Student: The target is a bacterial DUF433 domain-containing protein, with this sequence: MLGFDRITFDPRIMAGQACIRGMRVPVSLILNLVANGKTVAEIIEDYPYLEPEDIQQSLMYAAWLAREQVYPIVGEKAG

The starting antibody Fv is: VH: QITLKESGPTLVKPTQTLTLTCTVSGFSVKKNIIHWIRQPPGKALEWLGVIHRDDRKRYNAAFMSRLTITKDNSKNQVVLTMNNMDPVDTATYYCARFNLPLNAFDYWGQGTLVTVSS VL: DIQMTQSPSSLSASVGDRVTITCKASQDIDDYLAWYQQKPGKAPKLLIYNADTRYTGVPDRFSGSGYGTDFTFTISSLQPEDIATYFCQQSDKLPETFGQGTKLEIK

Computed backbone of the complex, before any changes:
Amino acid sequence: MLGFDRITFDPRIMAGQACIRGMRVPVSLILNLVANGKTVAEIIEDYPYLEPEDIQQSLMYAAWLAREQVYPIVGEKAG
Amino acid sequence: QITLKESGPTLVKPTQTLTLTCTVSGFSVKKNIIHWIRQPPGKALEWLGVIHRDDRKRYNAAFMSRLTITKDNSKNQVVLTMNNMDPVDTATYYCARFNLPLNAFDYWGQGTLVTVSS
Amino acid sequence: DIQMTQSPSSLSASVGDRVTITCKASQDIDDYLAWYQQKPGKAPKLLIYNADTRYTGVPDRFSGSGYGTDFTFTISSLQPEDIATYFCQQSDKLPETFGQGTKLEIK
Repeated sequence: MLGFDRITFDPRIMAGQACIRGMRVPVSLILNLVANGKTVAEIIEDYPYLEPEDIQQSLMYAAWLAREQVYPIVGEKAG
Repeated sequence: QITLKESGPTLVKPTQTLTLTCTVSGFSVKKNIIHWIRQPPGKALEWLGVIHRDDRKRYNAAFMSRLTITKDNSKNQVVLTMNNMDPVDTATYYCARFNLPLNAFDYWGQGTLVTVSS
Repeated sequence: DIQMTQSPSSLSASVGDRVTITCKASQDIDDYLAWYQQKPGKAPKLLIYNADTRYTGVPDRFSGSGYGTDFTFTISSLQPEDIATYFCQQSDKLPETFGQGTKLEIK
């Protein structure tokens, strides 16, 4: 969606949070690791199934959301 | 139908190099993650290494000086090369697919027994 | 490396019995744990993933539970075809590591 082909929203996975490629790795975890000074190499060492592009897309997705001033265009489970 | 099949020599002499080929059908090795795992007779499974979709490799530290994993996307094959074989390397060798949403190995090859002896 | 310690190492039970096998991780692995069945001369077969979720086609008598370091695998009513060795496997960190197995026999 919107060039973020590595970001998935599955209600069965972490309650539909934005996650990486169907893994139980939320975008928020990646953002926190980067914000706390982890390098791409350090993140991949701890999460070896991540790819560098996953981390880049997580940052781009967060940047996209930070510019959004109305409603995010992300799917959530209908209640 | 998804299948993985290990092929290669079943008898190897000490110091020789083992080469095993995992031939995959029903999914693409280019888009998936393949591991090599072995089982010495009567012992626990031992993880050997992984080749990721982007060709990054990770090897078990105990074997990394002797171990190479490569793949050929056009033949849909993953190849294990293990140098300087020793009788303690006698085991059944498996290739297996790691399913990321499941965090588990959902498909295994039948395994091939490799005996290392004079 | 994360060590997986399984108990018991062998177990003998009657058809219809409830069977329980435990697996302990040397560090917190959340629920990144799978259970496999392996019959003699065959590759392992996935039964449970994410500690508690049955893989497709696995009968209801197989179940798993646990979080953190302590995990339990249960066969609610043992069947003759369940004779096998059962392994746990953690997938939290590389290297992937396996329990030593529990050999299950029917008495």

Tutor: All structures and binding effects here are computed predictions that experiments would have to confirm.

Student: Numbering sequentially along each chain, the first trial is light-chain D31H in CDR-L1, where Asp31 forms a salt bridge with target Arg24. What happens?

Tutor: The change is computed to be unfavorable, and the variant has no reliable binding pose. Histidine is mostly neutral, so it probably cannot replace the charge pairing.

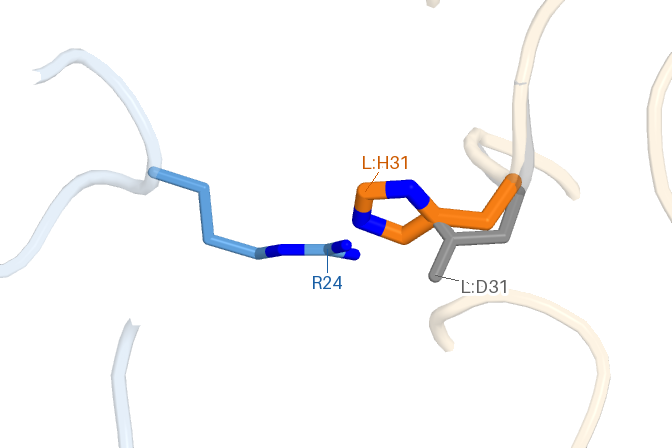
Light-chain D31H beside target Arg24, with the old side chain gray, the new one orange and the target blue. Each close-up shows one of several predicted models, with close polar atoms joined by dashes; the description keeps to bonds found in a majority of the models.

Student: What about heavy-chain D54E with light-chain Y32S? Asp54 lies near the like charge of target Glu51, and Tyr32 grazes target Arg24.

Tutor: Against the starting design, still the incumbent, the pair is computed to be unfavorable, with uncertain docking. Glutamate keeps the negative charge and serine removes a ring; either could be responsible.

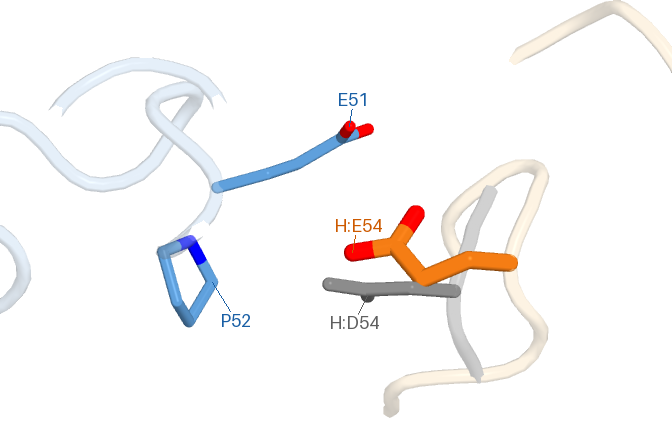
Heavy-chain D54E near target Glu51 and Pro52.

Student: Heavy-chain Arg58 in CDR-H2 lightly touches target Ile44, Glu45 and Pro48. How does R58E fare?

Tutor: It is computed to be unfavorable. No clear pose emerges, perhaps because target Glu45 repels the new acid.

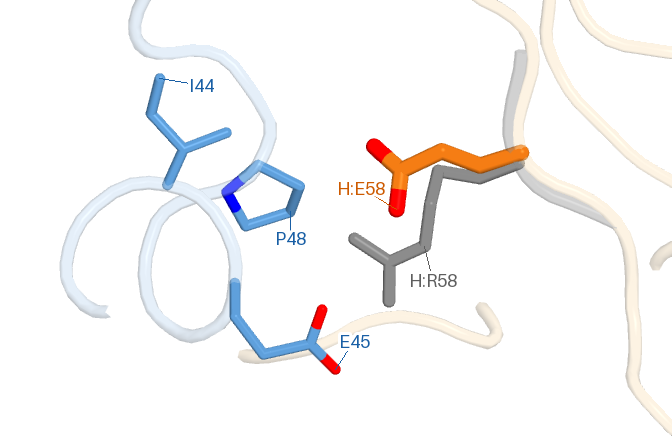
Heavy-chain R58E with target Ile44, Glu45 and Pro48.

Student: Light-chain Glu96 in CDR-L3 hydrogen-bonds to target Tyr49. What does E96H do?

Tutor: This change is computed to be favorable, giving a new incumbent. Histidine keeps the hydrogen bond and also packs against the tyrosine. A polar ring may suit this aromatic neighbor better than a carboxylate, which is costly to shield from water.

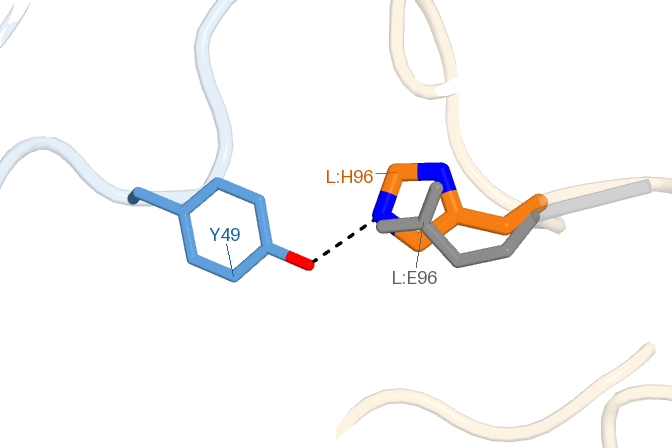
Light-chain E96H beside target Tyr49.

Student: In the same loop, light-chain Lys93 just brushes target Asp46. And K93E?

Tutor: That is computed to be strongly unfavorable, leaving no dependable pose. Charges act at a distance, so even this glancing contact could turn from attraction to repulsion.

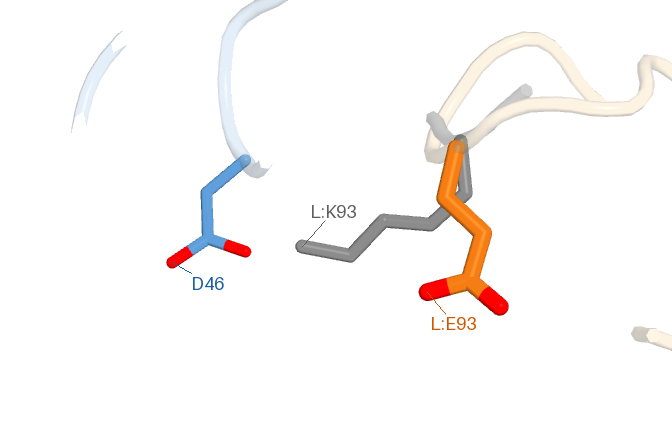
Light-chain K93E near target Asp46.

Student: Light-chain D31W and Y32E come together. In the incumbent, Asp31 pairs with target Arg24 and Tyr32 rests against it. What is the result?

Tutor: Together they are computed to be very unfavorable, and the antibody's placement becomes uncertain. The arginine loses both partners, and the relocated acid apparently does not compensate, though the two effects cannot be separated.

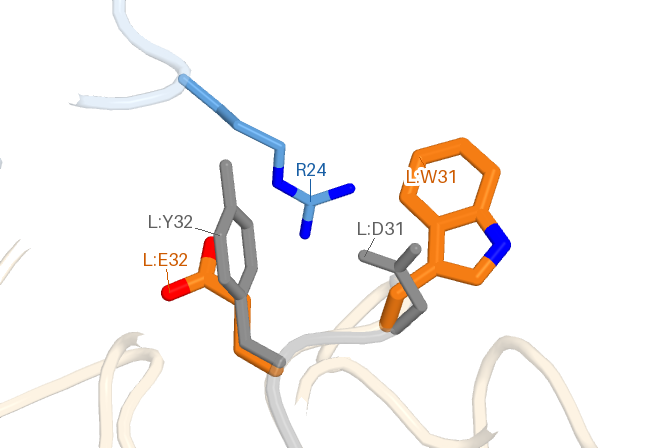
Light-chain D31W and Y32E around target Arg24.

Student: Heavy-chain Arg56 in CDR-H2 hydrogen-bonds to the backbone of target Pro48 and Leu50. What follows from R56T?

Tutor: The swap is computed to be highly unfavorable, with no convincing pose. Threonine is probably too short to reach those backbone carbonyls.

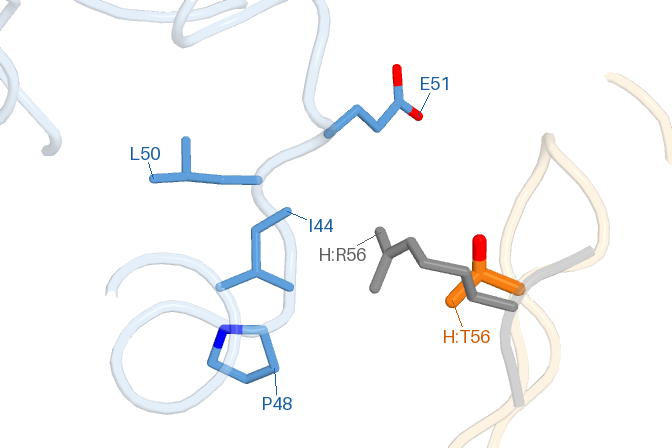
Heavy-chain R56T with target Ile44, Pro48, Leu50 and Glu51.

Student: How about heavy-chain D54N with light-chain H96L? Asp54 neighbors target Glu51, while His96 packs against target Tyr49 and hydrogen-bonds to it.

Tutor: This trial is computed to be strongly unfavorable and yields no settled pose. Leucine cannot make the hydrogen bond, a plausible cause, but this pair alone cannot assign blame.

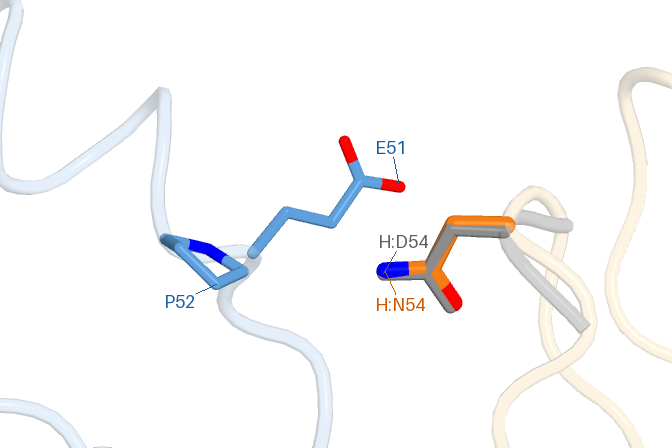
Heavy-chain D54N near target Glu51 and Pro52.

Student: Back at light-chain Lys93, with its faint contact to target Asp46, what does K93H give?

Tutor: It too is computed to be very unfavorable, without reliable docking. Both replacements remove the positive charge, suggesting that it matters, although so slight a contact hardly explains the size of the loss.

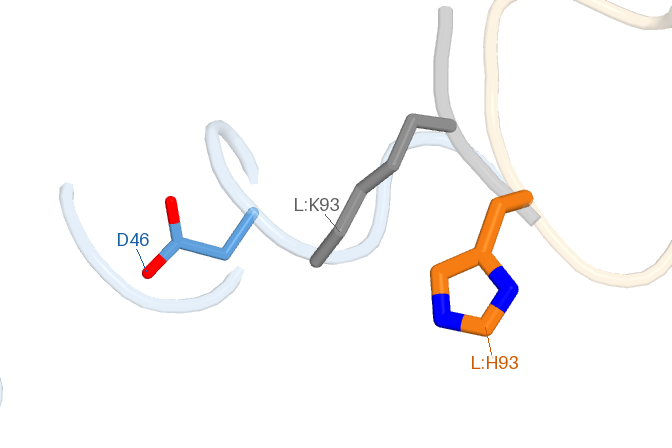
Light-chain K93H near target Asp46.

Student: Heavy-chain Arg53 in CDR-H2 forms a salt bridge with target Glu51 and leans on target Arg21, close to the like charges of that residue and target Arg6. What about R53Y?

Tutor: Tyrosine there is computed to be highly unfavorable, and the pose is unresolved. Losing the salt bridge likely outweighs any relief from repulsion.

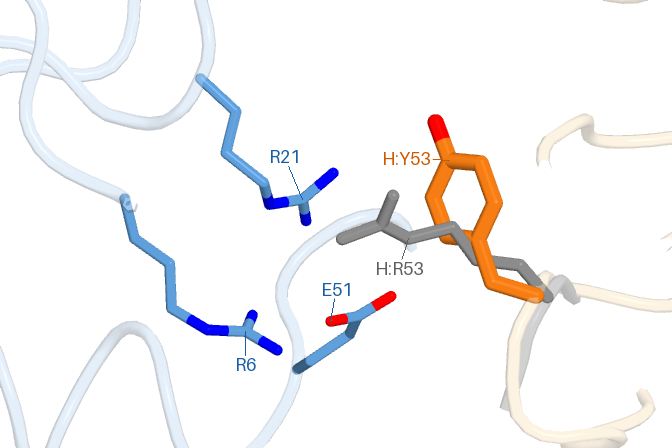
Heavy-chain R53Y among target Arg6, Arg21 and Glu51.

Student: Next door, heavy-chain His52 lies against target Tyr49. How does H52F do?

Tutor: It is computed to be strongly favorable and joins light-chain E96H in the incumbent. Phenylalanine contacts both Pro48 and Tyr49 of the target. Its larger, nonpolar face probably fits those two rings better.

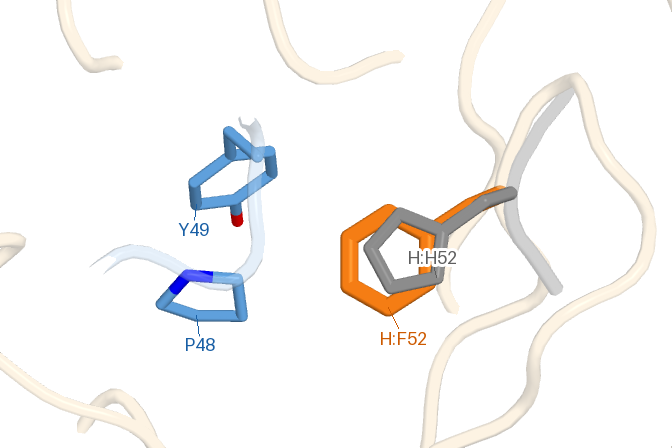
Heavy-chain H52F with target Pro48 and Tyr49.

Student: Heavy-chain His35 in CDR-H1 both packs against target Tyr49 and hydrogen-bonds to it. And H35L?

Tutor: That change is computed to be unfavorable. Leucine makes no lasting target contact, suggesting that hydrophobicity alone cannot replace this hydrogen-bonding ring.

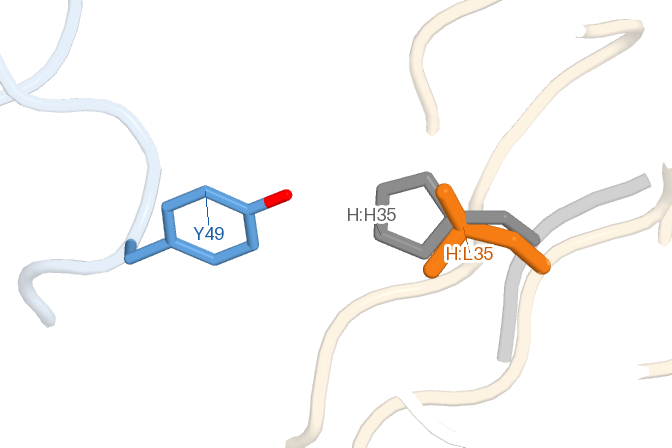
Heavy-chain H35L beside target Tyr49.

Student: Light-chain Leu94 sits against target Pro48, and light-chain His96 hydrogen-bonds to target Tyr49. What happens with L94T plus H96W?

Tutor: The combination is computed to be very unfavorable, with no trustworthy pose. Threonine offers less nonpolar surface and tryptophan may crowd the tyrosine; either or both could matter.

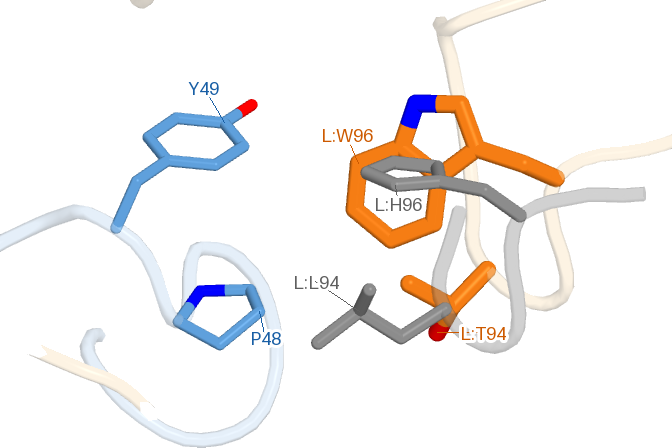
Light-chain L94T and H96W with target Pro48 and Tyr49.

Student: Heavy-chain Phe98 in CDR-H3 also presses on target Tyr49. What does F98N do?

Tutor: Asparagine is computed to be unfavorable. It still touches the tyrosine, but a small polar amide presumably covers it less well than a phenyl ring.

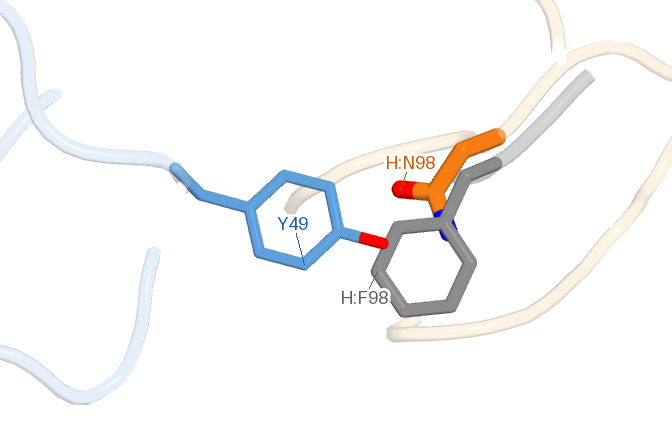
Heavy-chain F98N beside target Tyr49.

Student: What about heavy-chain D54N alone, replacing the acid near target Glu51?

Tutor: It is computed to be about neutral, so the incumbent keeps Asp54. Asparagine only skims target Glu51 and Pro52, and the repulsion it removes seems minor. This points toward light-chain H96L as the problem in the earlier pairing, though the incumbent has since changed.

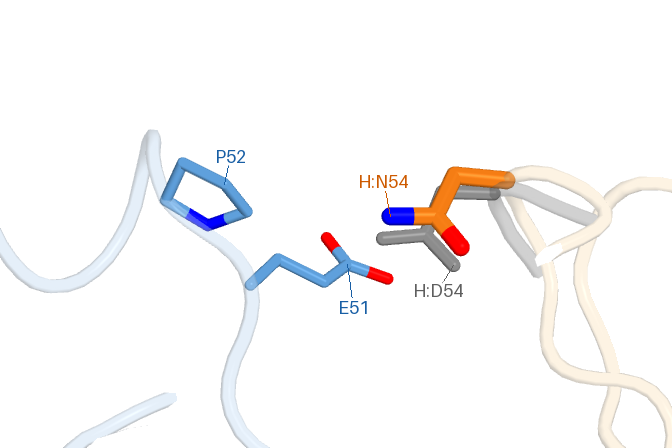
Heavy-chain D54N with target Glu51 and Pro52.

Student: Heavy-chain R53K replaces the arginine that pairs with target Glu51 and rests on target Arg21. How does it compare?

Tutor: Despite keeping the charge, it is computed to be unfavorable. Lysine loses the salt bridge and packing yet stays near target Arg21, while light-chain His96 gains packing against target Tyr49. Arginine's reach and flat guanidinium group appear to matter.

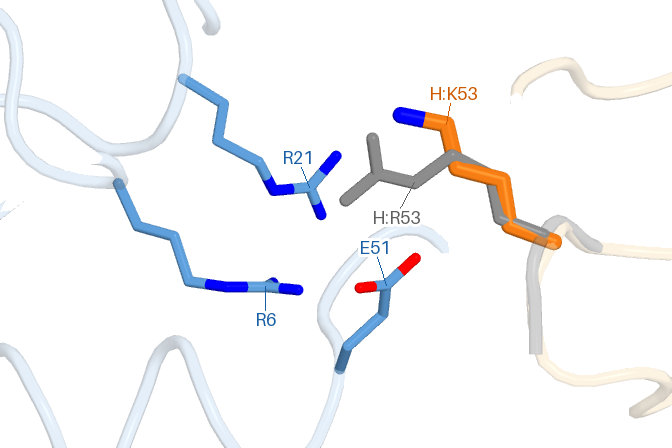
Heavy-chain R53K among target Arg6, Arg21 and Glu51.

Student: And heavy-chain I33V with P101K? Ile33 in CDR-H1 contacts target Tyr49, and Pro101 in CDR-H3 contacts target Gly22.

Tutor: The pair is computed to be favorable, and both enter the incumbent. Valine and lysine keep the same respective partners, so the contacts do not explain the gain, and neither change can be credited alone.

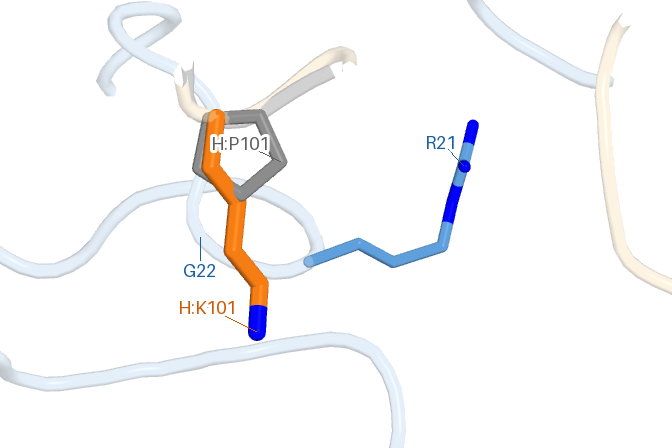
Heavy-chain P101K near target Arg21 and Gly22.

Student: Which variant ranks highest overall?

Tutor: The one carrying light-chain E96H and heavy-chain I33V, H52F and P101K. It is computed to be far more favorable than the start, with a confidently predicted interface. Its sequence is: VH: QITLKESGPTLVKPTQTLTLTCTVSGFSVKKNVIHWIRQPPGKALEWLGVIFRDDRKRYNAAFMSRLTITKDNSKNQVVLTMNNMDPVDTATYYCARFNLKLNAFDYWGQGTLVTVSS VL: DIQMTQSPSSLSASVGDRVTITCKASQDIDDYLAWYQQKPGKAPKLLIYNADTRYTGVPDRFSGSGYGTDFTFTISSLQPEDIATYFCQQSDKLPHTFGQGTKLEIK

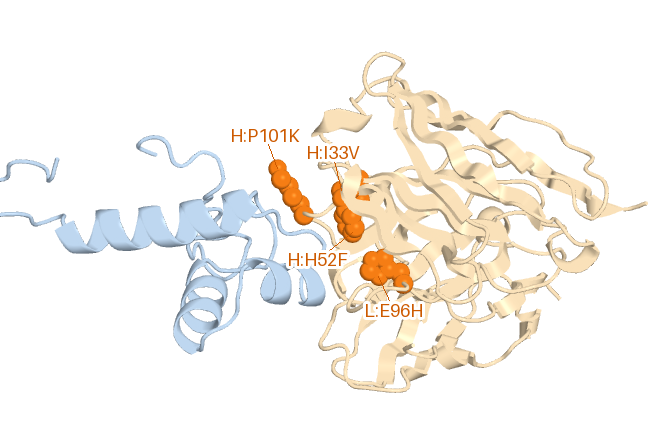
The final complex, with the target pale blue, the antibody pale orange and side chains that differ from the start as orange spheres.

Student: So what does this target want from a binder?

Tutor: The predictions favor enclosing the target's loop residues Pro48 and Tyr49. Heavy-chain Phe52 and Phe98 supply aromatic surface, alongside nonpolar heavy-chain Val33 and Leu100 and light-chain Leu94. Heavy-chain His35 and light-chain His96 provide polar rings that hydrogen-bond to the tyrosine.

Around that core, they favor heavy-chain arginines: Arg53 for target Glu51, Arg56 for the backbone of target Pro48 and Leu50, and Arg58 for a salt bridge to the target's helical Glu45. Light-chain Asp31, Tyr32 and Asn50 meet target Arg24 with an acid, a ring and a hydrogen bond, and light-chain Lys93 is best kept.

They argue against reversing or removing those paired charges, shortening the arginines, or trading the hydrogen bonds to target Tyr49 for purely nonpolar side chains.